# Binder design against a YopX family protein

The target is a YopX family protein from Eubacteriales; the sequence shown may be one domain of it.

Target sequence: MREILFKAKRKNWRDLPKEEWWVEGSYHHQTDYYGESCDKHYIIDGTETDMEGYGEHYEIDLETLCQYTGLKDKNGNRIWENDIISINTYDYMEPSEDFFGKVVYCEAWACWCIQQPDNEKPIPLCECEGSYQTDRFVEGSTFDNPELFEGE

Starting binder, a 94-residue miniprotein: MKESQFDILKNRLIRKLQHMLDDIDMSPEFAEDIRELIRKLEAIEYGDEGAEEALDKLIDSLREVFDETEDNEPVRIVLAKAIEIVEEARDEDR

Predicted structure:
């Protein structure tokens, strides 16, 4: 089964140590609490349990919510929406192109794309491949490393 | 360009050269020249006044090896691409 994951910073993450900022798991939008309307957003981490045996619930900063692309980089790191990545392509017989930018979902193409800092259009990741080999590397994210992308 | 951007650029070059060592046949003597090039690139650091001098050192180091390349077209293609990457970065650093 293909992994379906999200990550986000916890609500009020600025008051937390940096290593506690991000949580990963299932996204849950709660609109009811004991019969009363509410509007709460959580990441549920199924690798941990609370005192009642449920997955740990973390209320999140919704503006930081990122979807997992389903891809891992050369080092085995998951590639997430809004990650900044490098793509090295290898082709010894034909011209090839390397890429650098942030990962975005392009609704017009229904696919994950790379948005380069100085380019107007995102490029589908499937078009950023070398005929011999393609390696991807996570360099950071636009949330934690905005300086890498300049002009976003 | 900022120091973090320079470090990413340098790592891109080194990764490309290391991949070449793994996948392209070359003489043992030239392979050692490529390993020495990688070590030299690793030692080039971002300057106090920006990246210009460091980028020039990257280009000079790559061209030195390119000019001495044995007759090995795949190797020359990779080295030429590495040089192009740094030259484009230098042009954008203005």
């Amino acid at each position: 089964m293909r992994e379906i994951l999200f990550k986000a910073k916890r609500k009020n993450w600025r008051d937390l140590p940096k290593e506690e900022w991000w949580v990963e798991g299932s996204y849950h939008h709660q609109t009811d609490y004991y019969g009363e309307s509410c509007d709460k957003h959580y990441i549920i981490d199924g690798t941990e349990t609370d005192m009642e045996g449920y997955g740990e619930h973390y209320e999140i900063d919704l503006e930081t919510l990122c979807q997992y692309t389903g891809l891992k980089d050369k080092n085995g790191n998951r590639i997430w929406e809004n990650d900044i990545i490098s793509i090295n392509t290898y082709d010894y017989m034909e011209p090839s192109e390397d890429f650098f930018g942030k990962v975005v979902y392009c609704e017009a193409w229904a696919c994950w794309c790379i948005q380069q800092p100085d380019n107007e259009k995102p490029i589908p990741l499937c078009e950023c491949e070398g005929s011999y080999q393609t390696d991807r590397f996570v360099e950071g994210s636009t949330f934690d490393n905005p300086e890498l992308f300049e002009g976003e | 360009m900022k120091e973090s951007q320079f470090d990413i650029l340098k790592n891109r070059l080194i990764r490309k050269l290391q991949h070449m060592l793994d996948d392209i046949d070359m003489s043992p003597e030239f392979a050692e020249d490529i390993r020495e090039l990688i070590r030299k690139l690793e030692a080039i650091e971002y300057g106090d006044e920006g990246a210009e001098e460091a980028l020039d050192k990257l280009i000079d180091s790559l061209r030195e090896v390119f000019d001495e390349t044995e007759d090995n077209e795949p190797v020359r293609i990779v080295l030429a691409k590495a040089i192009e990457i740094v030259e484009e970065a230098r042009d954008e650093d203005r």

Both the complexes and the binding outcomes described here were computed from models of binder and target together; none of it was measured.

## Trial 1: K81R

If the binder took on K81R, its engagement with the target was predicted to be preserved, with no clear change from the starting design, which remained the incumbent. K81 sits on the binder's helix 4, where its side chain hydrogen-bonded to the backbone of the target's S96. R81 kept that bond and added a salt bridge to the target's D98. The extra ion pair brought no predicted gain, perhaps because the binder's K16 was already paired with D98.

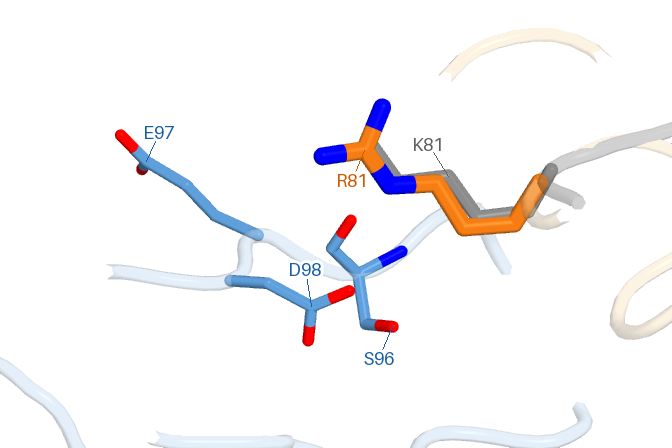
Close-up of K81R, with the old side chain in gray, the new one in orange and the target's S96, E97 and D98 in blue. Here and below, any dashes link polar atoms that lie close in one sampled model; only those that persist from model to model count as bonds in the text.

## Trial 2: R15L

R15L was predicted to make a looser binder than the incumbent, so the incumbent stayed. In the incumbent, R15 on helix 1 lay against the target's F137 and formed a salt bridge with the target's E139. The model did not settle on a placement for the variant, so its new contacts can't be read. Leucine could still offer a greasy surface to F137, but it has no charge to pair with E139, which probably accounts for the predicted loss.

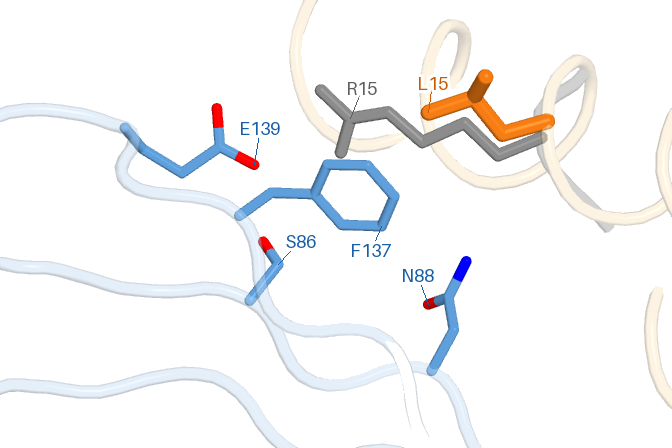
Close-up of R15L, laid onto the earlier design's pose, with the target's S86, N88, F137 and E139.

## Trial 3: I8V + R15I

The read on I8V + R15I was a probable loss in affinity, and the incumbent was kept. Both positions are on helix 1. I8 packed against the target's F100, E139 and L148, while R15 held its place on F137 and its salt bridge to E139. Again the variant had no dependable modelled pose. Valine is a slightly smaller hydrophobic residue than isoleucine, and isoleucine at 15 cannot form the salt bridge. The missing charge is a likely contributor, but the trial does not separate the two mutations, so I8V can't be judged by itself.

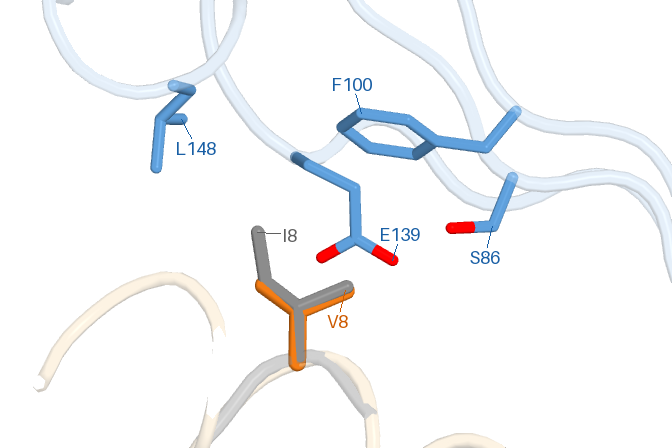
Close-up of I8V, laid onto the earlier design's pose, with the target's S86, F100, E139 and L148.

## Trial 4: R15E

Binding to the target was what was assessed for the R15E variant, and it was predicted to bind less strongly than the incumbent, which was retained. This mutation reversed the charge at position 15. Where R15 had paired with the target's E139, a glutamate would place a second negative charge nearby. No reliable pose came out of the model, so the contacts themselves can't confirm it, but repulsion between like charges is the plain inference.

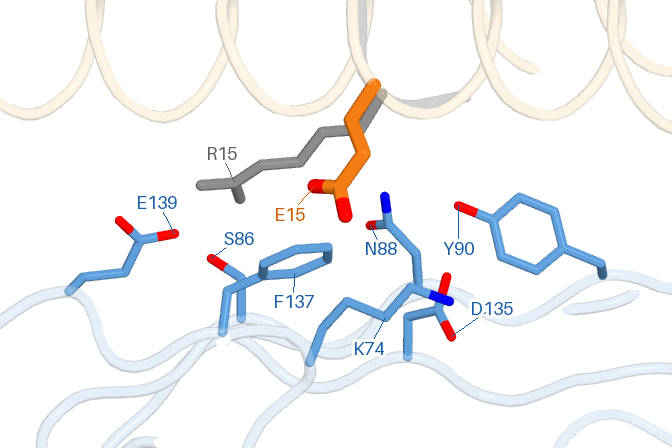
Close-up of R15E, laid onto the earlier design's pose, with the target's K74, S86, N88, Y90, D135, F137 and E139.

## Trial 5: R12N

With R12N, predicted binding came out far stronger than for the incumbent, and the variant became the new incumbent. R12, one helical turn or so after I8 on helix 1, had only rested against the target's S86. N12 hydrogen-bonded to S86 instead. Elsewhere, the binder's P74 gained contact with the target's Y92, and I8 lost its contact with E139. A likely reason is that a short, polar, uncharged side chain suits a serine better than a long charged one that had found no partner there.

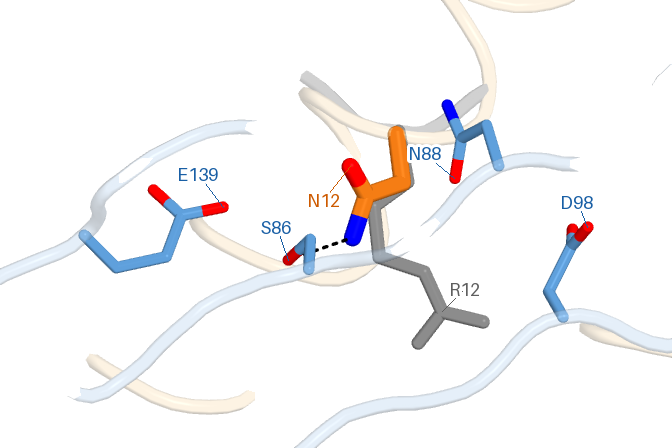
Close-up of R12N, with the target's S86, N88, D98 and E139.

## Trial 6: P74A

Looking at P74A, the predicted binding verdict was neutral, and the R12N design remained the incumbent. P74 is on helix 4, where it lay against the target's Y92. A74 kept that contact despite being smaller. In this version of the binder, the alanine's modest nonpolar surface was apparently enough for the tyrosine.

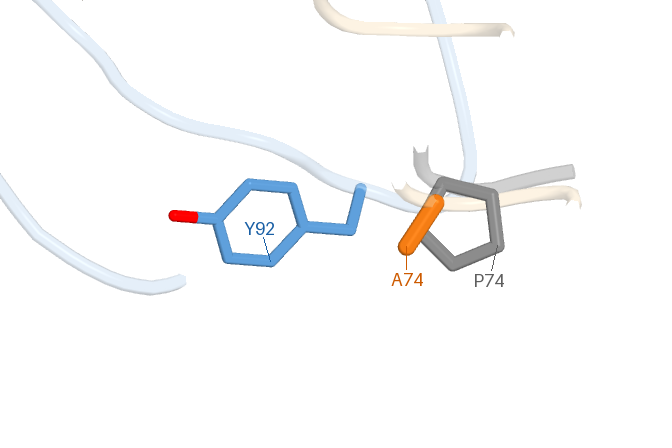
Close-up of P74A, with the target's Y92.

## Trial 7: K16R

If the binder took on K16R, its engagement with the target was predicted to be impaired, so the incumbent did not change. K16, on helix 1, did three jobs: it hydrogen-bonded to the backbone of the target's T89, packed against Y90 and formed a salt bridge with D98. R16 kept the salt bridge but exchanged the rest for packing on N88 and P95 and a hydrogen bond to the backbone of E97. Nearby, the binder's H19 lost its hydrogen bond to Y92 and its packing on Q133, and I24 came away from Y92. V78 picked up P95. Positive charge alone was evidently not sufficient here; the bulkier arginine probably did not fit the lysine's place.

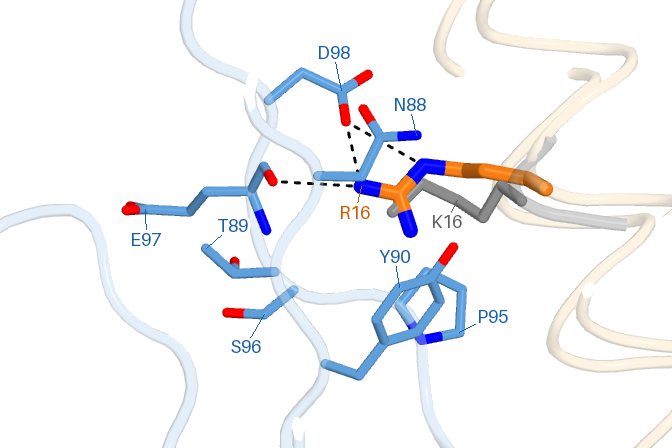
Close-up of K16R, with the target's N88, T89, Y90, P95, S96, E97 and D98.

## Trial 8: K81Q

K81Q was predicted to make a tighter binder than the incumbent, and it was carried forward. K81 had a single hydrogen bond, to the backbone of the target's S96. Q81 kept it and added one to the backbone of T89, another to D98, and packing on P95. The backbone of the binder's N12 also bonded to N88, and I77 reached E94 and P95, while H19 lost its hydrogen bond to Q133. Glutamine is uncharged but can both donate and accept hydrogen bonds, which probably suits this mix of backbone and polar groups. That also sits well with the neutral result for K81R, where more charge pairing did not help.

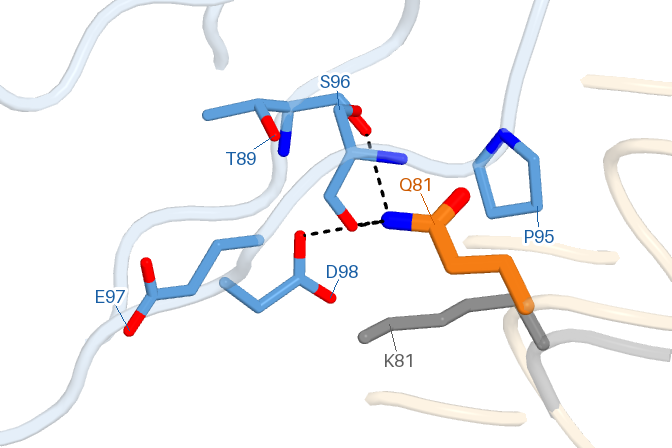
Close-up of K81Q, with the target's T89, P95, S96, E97 and D98.

## Trial 9: Q5R

The read on Q5R was a probable large loss in affinity, and the K81Q design stayed the incumbent. Q5, near the start of helix 1, had only a marginal contact with the target's E150, and R5 held no lasting contact at all. Farther along, N12 lost its backbone bond to N88, and H19 lost both its hydrogen bond to Y92 and its packing on Q133. Q81 hydrogen-bonded to S96. Those losses agree with the predicted drop in affinity, but the contacts do not explain why a change at position 5 would cause them.

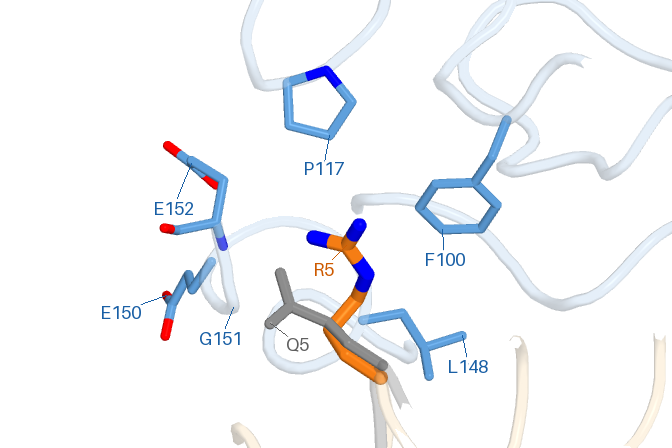
Close-up of Q5R, with the target's F100, P117, L148, E150, G151 and E152.

## Trial 10: K2H

Binding to the target was again what was assessed for the K2H variant, and it was predicted to bind far less strongly than the incumbent, which was kept. K2 lies in the loop before helix 1 and made only slight contact with the target's E150. H2 gained a hydrogen bond to the backbone of G151, so the local picture looked no poorer. The same N12 and H19 contacts disappeared as with Q5R. Histidine is less reliably positive than lysine, which may matter beside a glutamate, but the size of the predicted drop is not explained by the contacts.

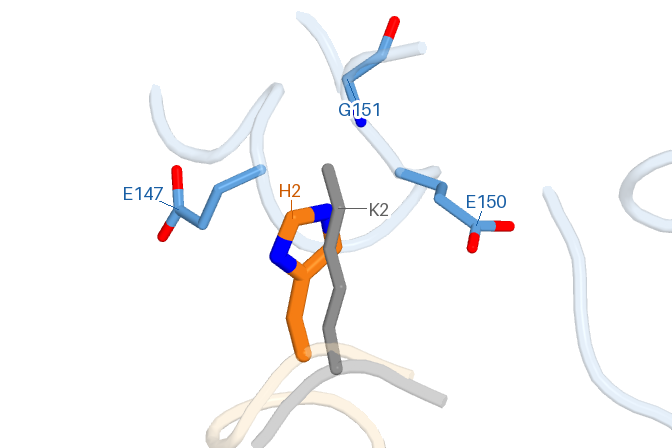
Close-up of K2H, with the target's E147, E150 and G151.

## Trial 11: P74A

With P74A, this time in the background that carried Q81, predicted binding came out far weaker than for the incumbent, which stayed. Here A74 did not hold on to the target's Y92, and the N12 bond to N88 and the H19 contacts with Y92 and Q133 went too. Q81 gained a hydrogen bond to S96. Alanine offers less nonpolar surface than proline, so its hold on the tyrosine may be marginal: kept in the earlier background, lost in this one.

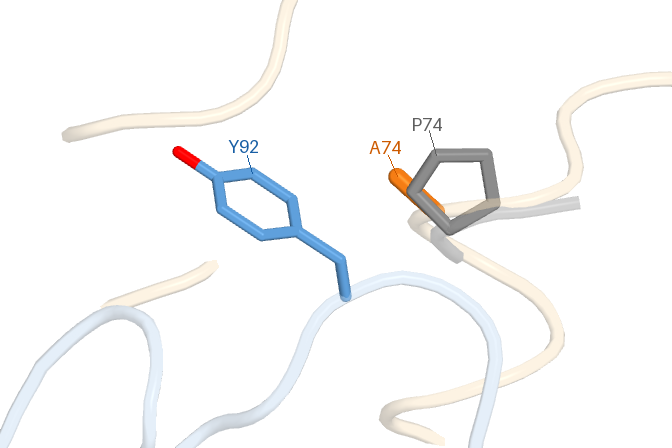
Close-up of P74A in the later background, with the target's Y92.

## Trial 12: S4A + E53G

Looking at S4A + E53G, the predicted binding verdict was favorable, and the pair became part of the incumbent. S4, on helix 1, grazed the target's E147 and L148, and A4 did the same. E53, on helix 3, touched nothing on the target, and neither did G53. The visible change was next door, where Q5 now hydrogen-bonded to the backbones of E147 and L148. The binder's E92 also came near the target's D118, a pairing of like charges. The new Q5 bonds may underlie the predicted gain, but neither mutation was tested alone, so the credit can't be assigned.

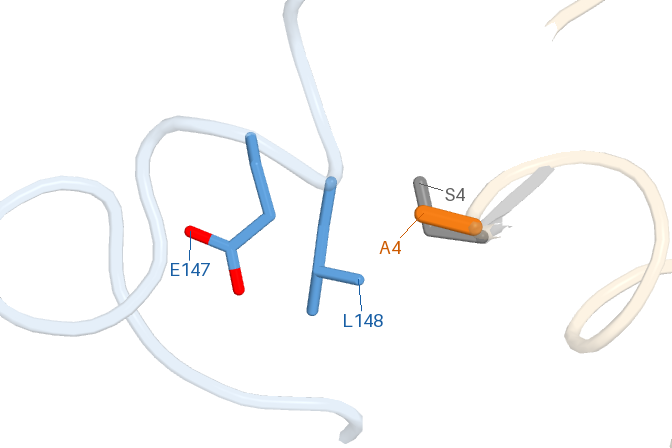
Close-up of S4A, with the target's E147 and L148.

## Trial 13: D33V

If the binder took on D33V, its engagement with the target was predicted to be preserved, and the incumbent stood. D33 is on helix 2 and had no contact with the target; neither did V33. The binder's K2 gained a salt bridge with E150, without a noticeable effect on the prediction. A position with no target contact probably has little direct say in binding.

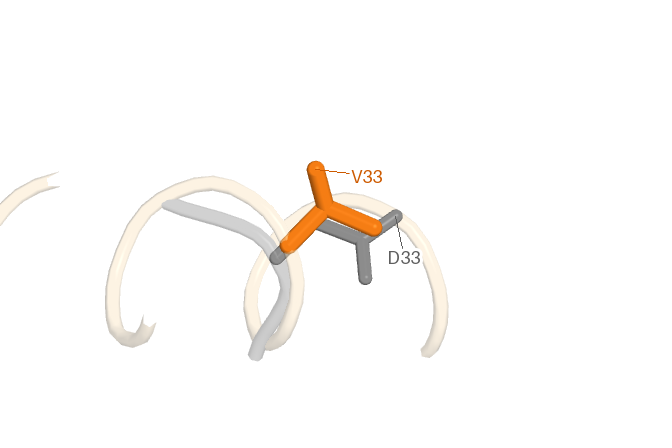
Close-up of D33V, where no target residue is close enough to be drawn.

## Trial 14: Q5R + R76Q

Q5R + R76Q was predicted to make the binder neither tighter nor looser than the incumbent, which was left in place. R5 gave up Q5's hydrogen bonds to the backbones of E147 and L148 and packed on the target's F100, P117 and L148 instead. Position 76, on helix 4, made no target contact with either residue. I8 regained contact with E139. The new packing probably offset the lost hydrogen bonds.

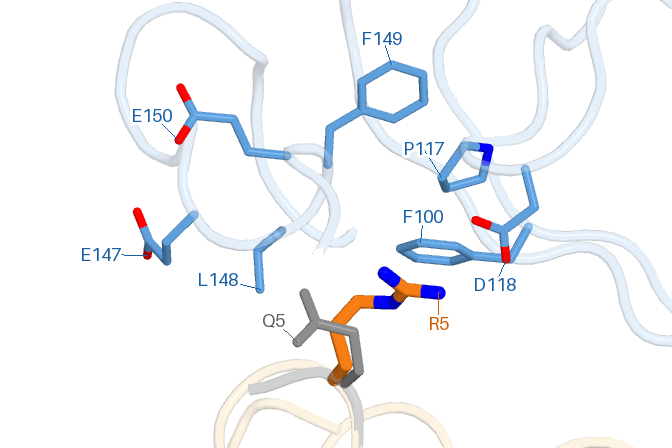
Close-up of Q5R from the double mutant, with the target's F100, P117, D118, E147, L148, F149 and E150.

## Trial 15: Q5R

The read on Q5R alone was probably no real difference in affinity, so the incumbent was unchanged. R5 again lost the two backbone hydrogen bonds, this time for packing on the target's F100 and P117 and a salt bridge with D118. One set of contacts seems to have paid for the other. The large predicted loss seen with Q5R earlier did not recur in this background, where arginine found partners.

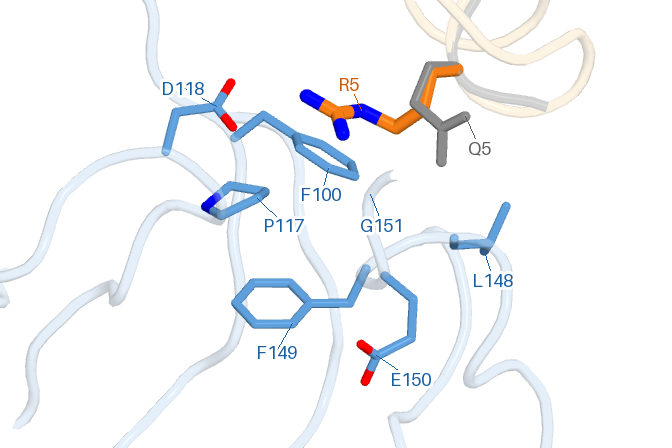
Close-up of Q5R alone, with the target's F100, P117, D118, L148, F149, E150 and G151.

## Trial 16: H19A

The H19A variant, also assessed for binding to the target, was predicted to bind more strongly than the incumbent, and it took over that role. H19, on helix 1, had packed on the target's Y90 and Q133 and hydrogen-bonded to Y92. A19 kept only Y90. In exchange, the binder's D23 hydrogen-bonded to Y92 and packed on Y92 and Y132. There were costs: I77 left Y92, and Q81 lost its bond to the T89 backbone and its packing on P95. The smaller alanine probably made room for D23 to reach the tyrosines.

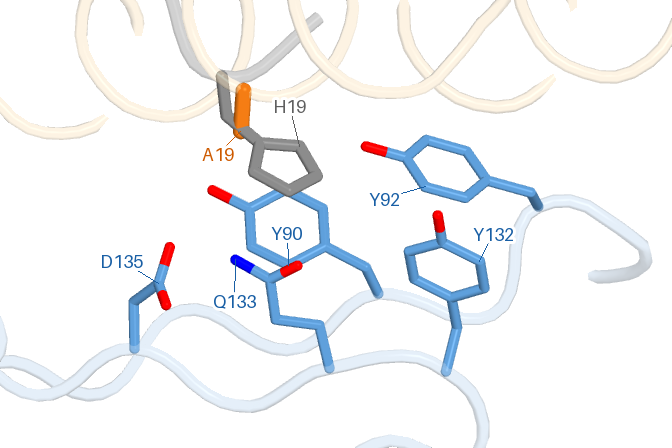
Close-up of H19A, with the target's Y90, Y92, Y132, Q133 and D135.

## The final design

The best design was the last incumbent, carrying R12N, K81Q, S4A, E53G and H19A. It was predicted to bind far more strongly than the starting binder.

Final binder: MKEAQFDILKNNLIRKLQAMLDDIDMSPEFAEDIRELIRKLEAIEYGDEGAEGALDKLIDSLREVFDETEDNEPVRIVLAQAIEIVEEARDEDR

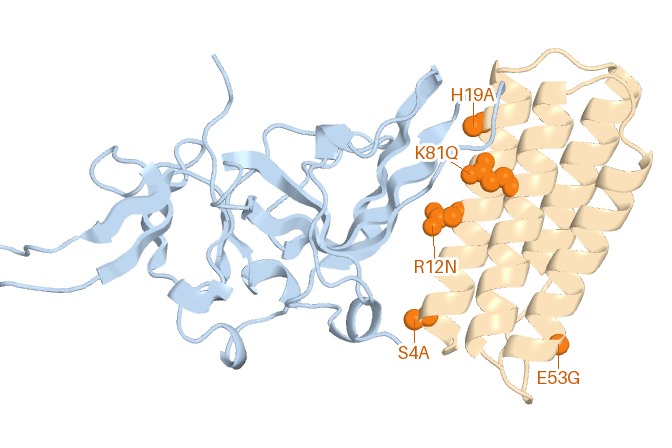
The whole final complex, with the target in pale blue, the binder in pale orange and the side chains that differ from the start as orange spheres.

## What this target wants from a binder

The predictions favor a binder whose helix 1 carries most of the interface, with helix 4 adding contacts along the target's loop from Y92 to S96.

On helix 1, position 15 wants a positive charge for the target's E139: both leucine and glutamate were predicted to weaken binding. Position 16 favors lysine specifically, since arginine kept the charge but was predicted to do worse. Position 12 favors a small polar residue facing S86, and position 19 a small one that leaves D23 free to meet Y92 and Y132. Position 8 places a hydrophobic residue on F100 and L148, though it was never tested alone. Position 5 depends on context: glutamine was the safer choice, and arginine was predicted to be tolerated only once S4A and E53G were present.

On helix 4, position 81 favors an uncharged hydrogen-bonding side chain such as glutamine. Proline is the safer residue at 74, against Y92, because alanine was predicted to be harmless in one background and very costly in another.

The things to avoid are negative charge facing E139, loss of the positive charge there, and the assumption that a mutation tolerated in one version of the binder will be tolerated in the next.